# Substitutions in a minibinder against a Sphingomonas protein

The target is an amidohydrolase-related domain-containing protein from Sphingomonas.

Target sequence: MVKRIDAHQHFWCYRAAEYGWIQPGSVLARDRLPVDVRPALEAAAFDGCIAVQACHGAAETDWLLALAEANSWIMGVVGWVDLTAPDVAVQLDRHASRSLVGIRHIAQDEPDPRYLLREDVLRGVRTILARGLAYDILVRGPAQLACVSDLLEAAGPGSLVLDHGGKPDIAGGEWGPWARTIAAIAAFPGVTCKLSGLVTEADHAAWSQTDIARYLDHLLACFGPDRLIFGSDWPVCLLAAEHAAVVDLVETFVARACPGHRDAIFGGTAACVYRLSTIEDGLS

Starting binder sequence: MRRRSRREWFSRAGLRRRIRELLREGRFDELRELYAQLSPEEQVPFRRIFRQVIAEEDQLAEAR

Co-folded model of the target and the binder:
Amino acid sequence: MVKRIDAHQHFWCYRAAEYGWIQPGSVLARDRLPVDVRPALEAAAFDGCIAVQACHGAAETDWLLALAEANSWIMGVVGWVDLTAPDVAVQLDRHASRSLVGIRHIAQDEPDPRYLLREDVLRGVRTILARGLAYDILVRGPAQLACVSDLLEAAGPGSLVLDHGGKPDIAGGEWGPWARTIAAIAAFPGVTCKLSGLVTEADHAAWSQTDIARYLDHLLACFGPDRLIFGSDWPVCLLAAEHAAVVDLVETFVARACPGHRDAIFGGTAACVYRLSTIEDGLS
Amino acid sequence: MRRRSRREWFSRAGLRRRIRELLREGRFDELRELYAQLSPEEQVPFRRIFRQVIAEEDQLAEAR
């Protein structure tokens, strides 16, 4: 009954100008298409995925929605709109689709650590939430993470999702400020957290499950087992691990720490948060 | 907004001490319950006080 969902992964037609965050020559600097991930999803018995924006532009969101229409196992799209514009509602109408389930802005790359607290941005987020769409929060570093509790308060009711556990600098040994800020964020009942993207914050060549377990344990302690969502962050995870290794990391963690919540973490919570169709696609 | 058998008055100083205590002791489920028990008016300062406690705890950790 409960669908198994990889709730965070990306597709792109690689263009260095559009994906400036992708280092030239890296494993990411090439096309990443549905055909490229499907074998890994099947090998791990996933029923589907949610595709998340990787650049700022309406063209990418339109393309991801077209991919979802062509591939029923792409169960939802977290797209992009310009939150600062007065016409966010018009932008959303242009992307109107059953597959559009959320919006994300790449705030981690903004030079202003308080970008998400700008009044024009908050207005945009409120418009997203009022439409029944989730908002994915993508931040990095203590200054940006510290803003998330204020964002949660100012945004009001709706589904907000903290991507990648707030991107702790695992390789650099970050702990105290991250751990305390996560506790404050998790006190807000309307936020869920993606268990995703942690391997890329670790030493890419040398991480072990033990290196990451401390962070996973803390996220579980703070959010509780009913507010956690698995995502691979494929293909970005390939900087540090194959898709199967990322799945194994979180499966091993869940089996040890909260085995009764496996179906929720690996799909059920995402289906609820993103309002996915979990039973049938009409003709089932 | 939820009814309890007894009202508990939290001054801002009292709430600050309680948040610090729960945070230091890793009692995160009780932090979530504390937030849920507050009225909407009390929830607004809760987050600001929590952020202040975090900043203080971070400064104390750096001083070591």

All structures and effects on binding described here are predicted by computation, and none has been measured.

## 1. R51A

With the starting binder as the reference, what does R51A in helix 3 do?

Result: Predicted affinity falls sharply. In the reference, binder R51 forms a salt bridge with target D150. Alanine has neither the charge nor the reach for this pairing, and the mutant cannot be placed reliably on the target. The lost bridge is the likely cause, and the reference stays as it is.

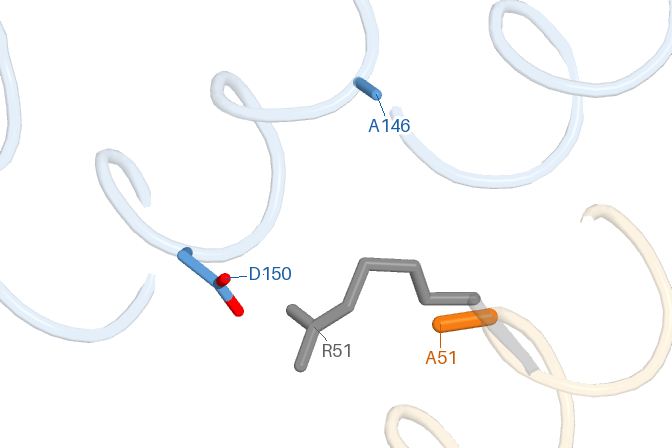
R51A near target A146 and D150, with the old side chain in gray, the new one in orange and target residues in blue. These views use one predicted model apiece and draw its polar contacts as dashes; some don't hold up in repeat predictions, and the text doesn't count them.

## 2. E57D

E57D shortens an acidic side chain in binder helix 3. How does the mutant compare with the reference?

Result: It is predicted to bind much more weakly, so E57 stays. Binder E57 lies against target R180, whereas the mutant has no dependable bound structure. Aspartate keeps the charge but is shorter by a methylene group, which suggests that reach matters here.

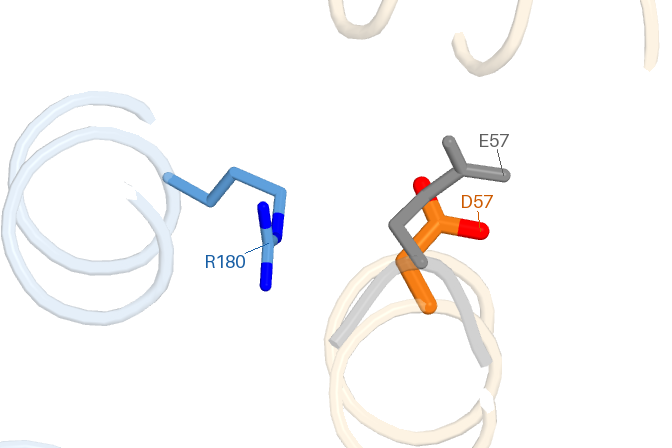
E57D beside target R180.

## 3. F28M

What follows when F28M replaces an aromatic ring in binder helix 2 with a flexible hydrophobic chain?

Result: The substitution is predicted to be strongly deleterious and is dropped. Binder F28 nestles against target A183, H218, A221 and C222. With methionine, no convincing binding arrangement emerges. Hydrophobicity alone seems insufficient, and the broad, rigid ring probably fits this patch better.

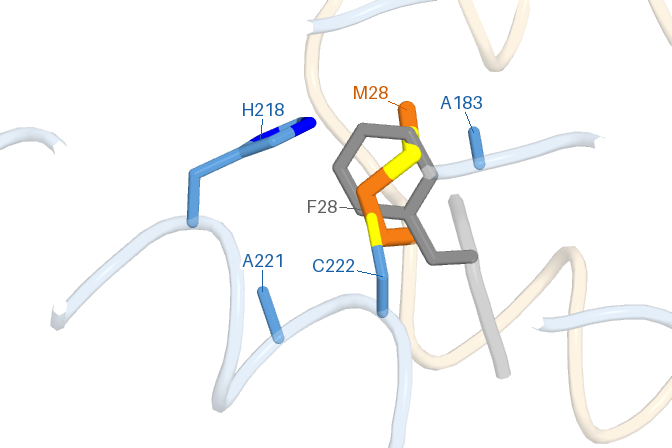
F28M among target A183, H218, A221 and C222.

## 4. R51E

R51E reverses a charge in binder helix 3. What is the effect?

Result: Predicted affinity drops far below that of the reference, which is kept. Glutamate would put a negative charge where binder R51 pairs with the acidic D150 of the target. The mutant's placement is uncertain, so repulsion is only an inference, but both R51A and R51E point to a need for the positive side chain.

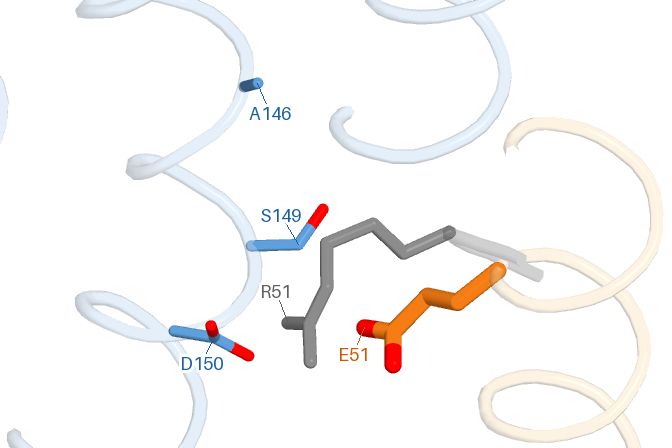
R51E with target A146, S149 and D150.

## 5. D58I

How does the binder respond to D58I, which trades an acid for a branched hydrocarbon in helix 3?

Result: A large loss of affinity is predicted, and D58 is retained. Binder D58 rests against target P177 and forms a salt bridge with target R180. Isoleucine could offer nonpolar surface to the proline but cannot pair with the arginine's charge, which may be why the mutant finds no well-defined position.

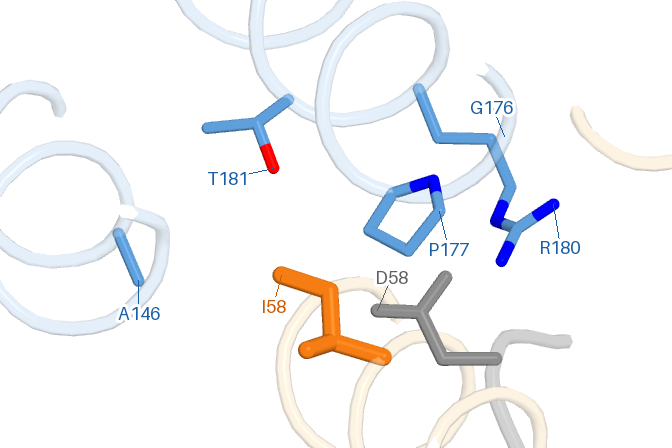
D58I with target A146, G176, P177, R180 and T181.

## 6. D29R

D29R turns a negative residue in binder helix 2 into a positive one. What happens?

Result: Predicted affinity rises, and this mutant becomes the reference. Binder D29 has no persistent contact with the target, and R29 only grazes target A221, but its neighbors rearrange. Binder F28 exchanges target A221 for A179. Binder R32 gains contact with target F223 and G224, gives up its hydrogen bond to the backbone of target C222, and no longer sits close to the positive target R227. The new packing and reduced repulsion may matter more than the contact made by R29 itself.

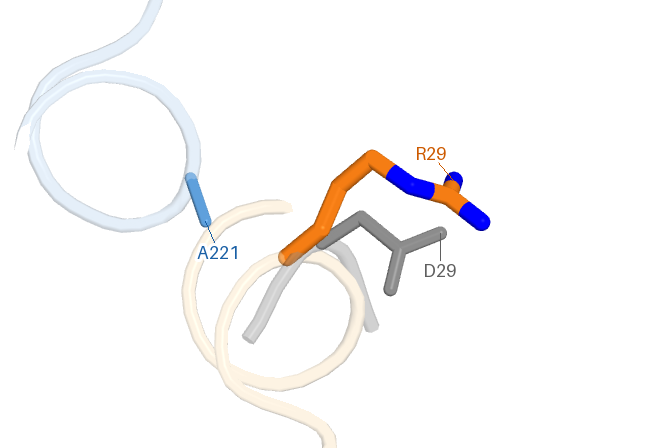
D29R near target A221, with the earlier binder superimposed on the mutant's pose.

## 7. I54G

In the reference carrying D29R, what comes of removing a helix 3 side chain with I54G?

Result: This is predicted to be highly deleterious, and the reference is unchanged. Binder I54 presses against target R180 and A184, while the glycine mutant yields no trustworthy complex. Glycine removes the packing surface and also tends to destabilize helices, so either effect could contribute.

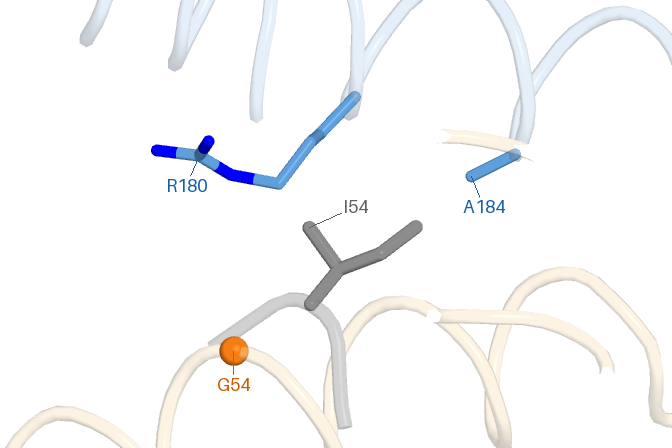
I54G with target R180 and A184, the mutant overlaid on the earlier design's pose.

## 8. F50V

F50V puts a small, branched side chain in place of a ring in binder helix 3. How does it fare?

Result: Predicted affinity falls, so the substitution is not kept. Binder F50 spans target A183, A184 and A187, but V50 reaches only A184. Binder F28 also loses contact with target A179. Valine may be too short for this alanine-rich surface, and its branching next to the backbone is less suited to a helix.

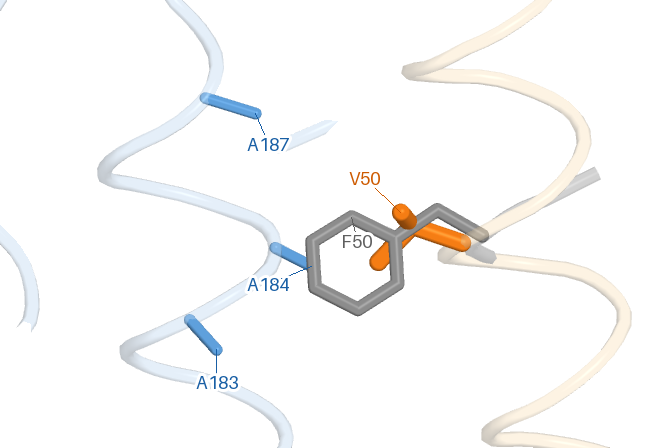
F50V facing target A183, A184 and A187.

## 9. D58S

What does a small, uncharged polar residue do in binder helix 3, as in D58S?

Result: The mutant is predicted to bind far less well and is set aside. The reference has a salt bridge from binder D58 to target R180, and with serine the binding mode is unresolved. Since the polar serine and the nonpolar isoleucine both fare badly, the negative charge is probably what this position needs.

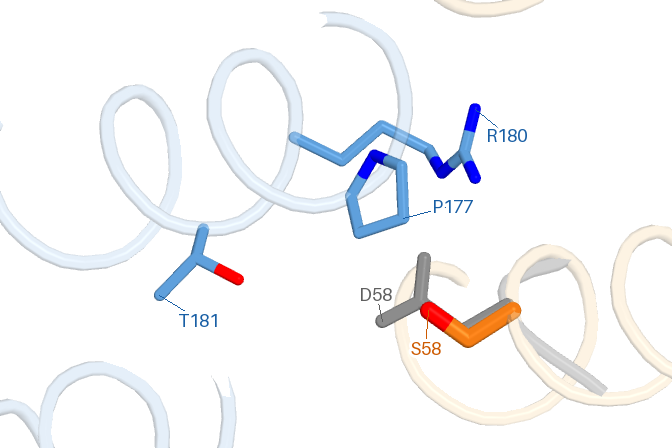
D58S with target P177, R180 and T181, the mutant overlaid on the earlier design's pose.

## 10. R32Q

R32Q exchanges a charged group for a neutral amide in binder helix 2. What is the outcome?

Result: Predicted affinity falls steeply, and R32 remains. Binder R32 hydrogen-bonds to the backbone of target A221 and lies along target F223 and G224. The mutant cannot be positioned with confidence. Glutamine can also donate hydrogen bonds, but it may be too short to reproduce this combination of bonding and packing.

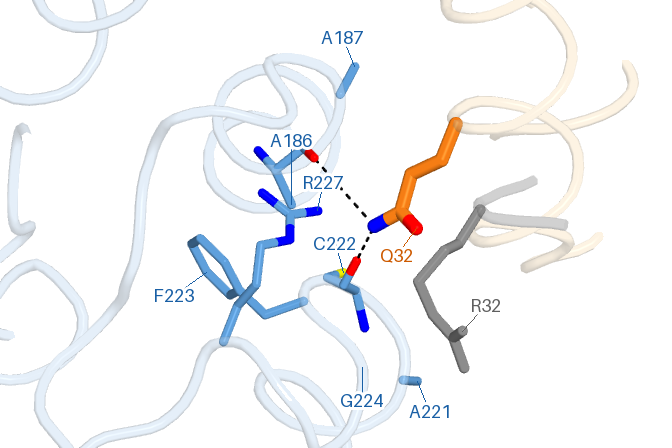
R32Q with target A186, A187, A221, C222, F223, G224 and R227.

## 11. Y35N

What happens when Y35N replaces a large aromatic residue in binder helix 2 with a small amide?

Result: The substitution is predicted to be strongly beneficial, making D29R+Y35N the reference. Binder Y35 both leans on target A187 and hydrogen-bonds to its backbone. N35 keeps a hydrogen bond to that backbone without the packing, and binder F28 loses contact with target A179. These contacts do not explain so large a gain, although a compact donor might let the helix sit more comfortably.

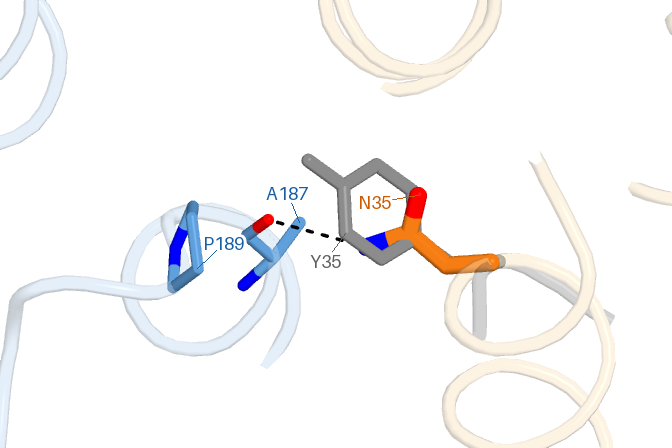
Y35N beside target A187 and P189.

## 12. R47Y

R47Y brings an aromatic ring into binder helix 3. How does it compare with D29R+Y35N?

Result: Predicted affinity is much lower, and the reference holds. Binder R47 forms a salt bridge with target E153 and rests on target A187 and F188. Y47 loses the bridge but keeps that packing, adds contact with target S149 and A184, and hydrogen-bonds to the S149 backbone. Binder R48 and R51 now pair with target E153, while binder L23 leaves target R180. The added contacts do not account for the decline; perhaps the bulky ring forces a less favorable overall fit.

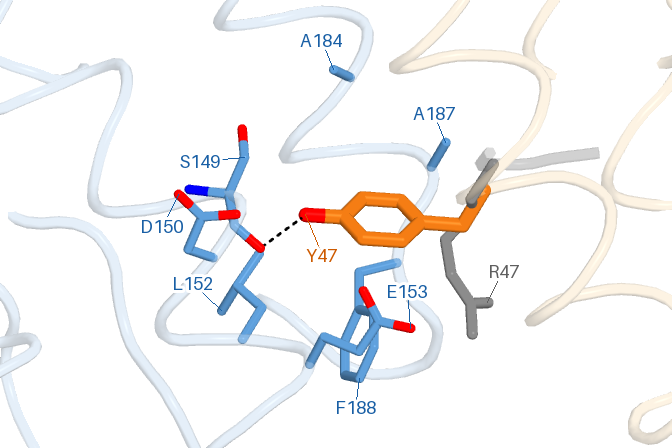
R47Y with target S149, D150, L152, E153, A184, A187 and F188.

## 13. N35D

N35D converts an amide in binder helix 2 into an acid of nearly the same shape. What is the effect?

Result: It is predicted to be severely deleterious, so N35 is kept. The hydrogen bond to the backbone of target A187 disappears, and binder D35 finds no lasting partner. Binder R47 shifts from target E153 and F188 to target P189 and the A187 backbone. Binder R51 picks up target E153, and binder L23 loses target R180. Tyrosine and asparagine can both donate a hydrogen bond to a backbone carbonyl, whereas charged aspartate cannot, so position 35 appears to need a donor.

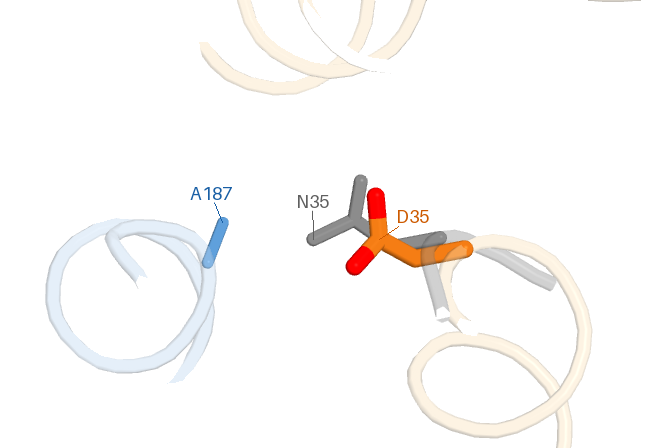
N35D next to target A187.

## 14. F50L

How does the binder fare with F50L, an aromatic-to-aliphatic substitution in helix 3?

Result: Predicted affinity rises, and the reference becomes D29R+Y35N+F50L. Binder F50 sits against target A183, A184 and A187, which L50 only brushes. The contact of binder L23 with target R180 is lost, as is the salt bridge from binder R47 to target E153. The contacts alone do not explain the gain. Leucine may ease crowding while offering more reach and better helix compatibility than valine, though F50V belongs to an earlier reference.

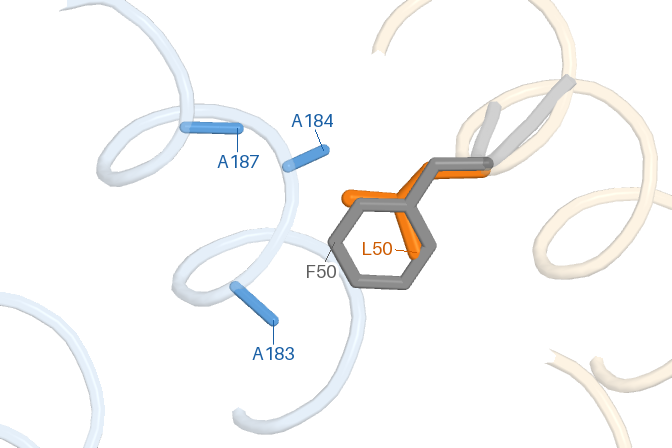
F50L facing target A183, A184 and A187.

## 15. I54M

I54M gives binder helix 3 a longer, unbranched hydrophobic side chain. What follows?

Result: The substitution is predicted to be deleterious and is not carried forward. Binder M54 touches target R180 and A184 just as I54 does, so the partners offer no explanation. One possibility is that the more flexible methionine pays a greater cost to be held in place.

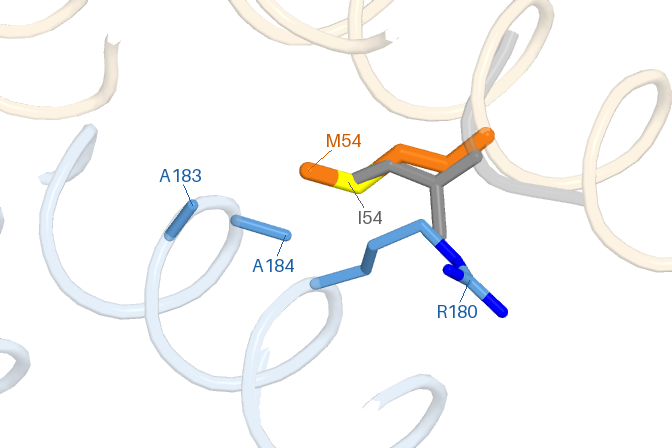
I54M with target R180, A183 and A184.

## 16. A61E

What does A61E do by adding an acid near the end of binder helix 3?

Result: It is predicted to be about neutral, and the reference keeps A61. Binder A61 makes only glancing contact with target R180. E61 forms a salt bridge with it, and binder E57 also comes to rest against it. The bridge may add little because binder D58 already pairs with this arginine.

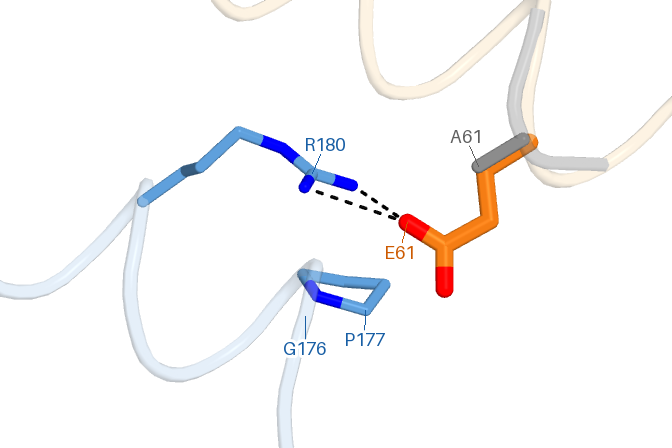
A61E near target G176, P177 and R180.

## 17. I54V

I54V shortens a side chain in binder helix 3 while preserving its branching. How does this mutant compare?

Result: Predicted affinity is essentially unchanged, and I54 stays. Binder V54 keeps contact with target R180 but loses target A184. Meanwhile, binder R51 gains packing against target D150, and binder E57 against target R180. Taken with I54G and I54M, this suggests that a compact, branched side chain matters more than reaching A184.

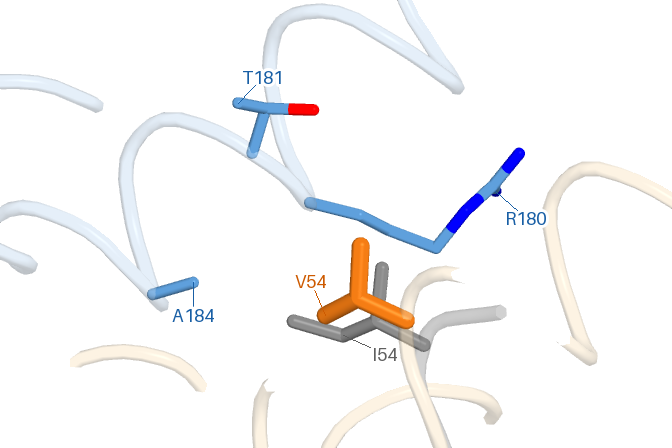
I54V with target R180, T181 and A184.

## The resulting design

The best design overall is D29R+Y35N+F50L. It is predicted to bind far better than the starting binder, and its interface is modelled with confidence.

Final binder sequence: MRRRSRREWFSRAGLRRRIRELLREGRFRELRELNAQLSPEEQVPFRRILRQVIAEEDQLAEAR

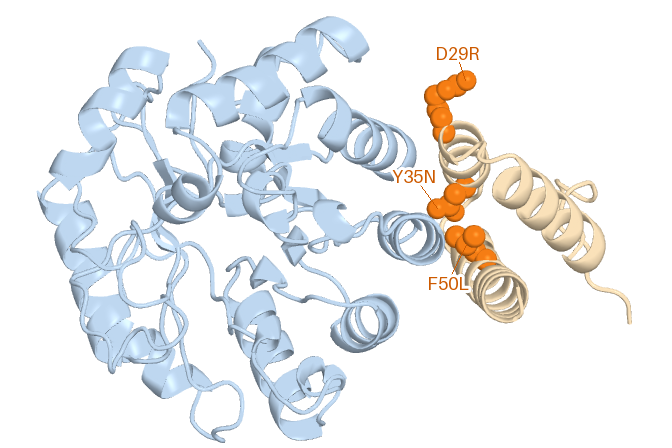
The whole final complex, with the target in pale blue, the binder in pale orange and the side chains that differ from the start as orange spheres.

## What this target wants from a binder

On binder helix 2, the predictions favor an aromatic F28 against target A179, A183, H218 and C222, and arginine over aspartate at position 29, beside target A221. They also favor hydrogen-bond donors to the target's backbone: a long R32 that bonds to A221 and lies along F223 and G224, and a compact N35 that bonds to A187.

On binder helix 3, they favor complementary charges, with a positive R51 for target D150 and a negative D58 for target R180. Between these, position 54 suits isoleucine or valine against target R180. Binder R47 is preferred to tyrosine over target A187 and F188, and leucine is the best residue tried at position 50, despite its light contact.

The predictions argue against removing the charges at binder positions 32, 47, 51 and 58, replacing the ring at 28 with methionine, or placing aspartate at 35. They also disfavor valine at 50, glycine or methionine at 54 and, at least in the starting binder, a shorter acid at 57. Extra contacts alone, such as a salt bridge from position 61, need not raise predicted affinity.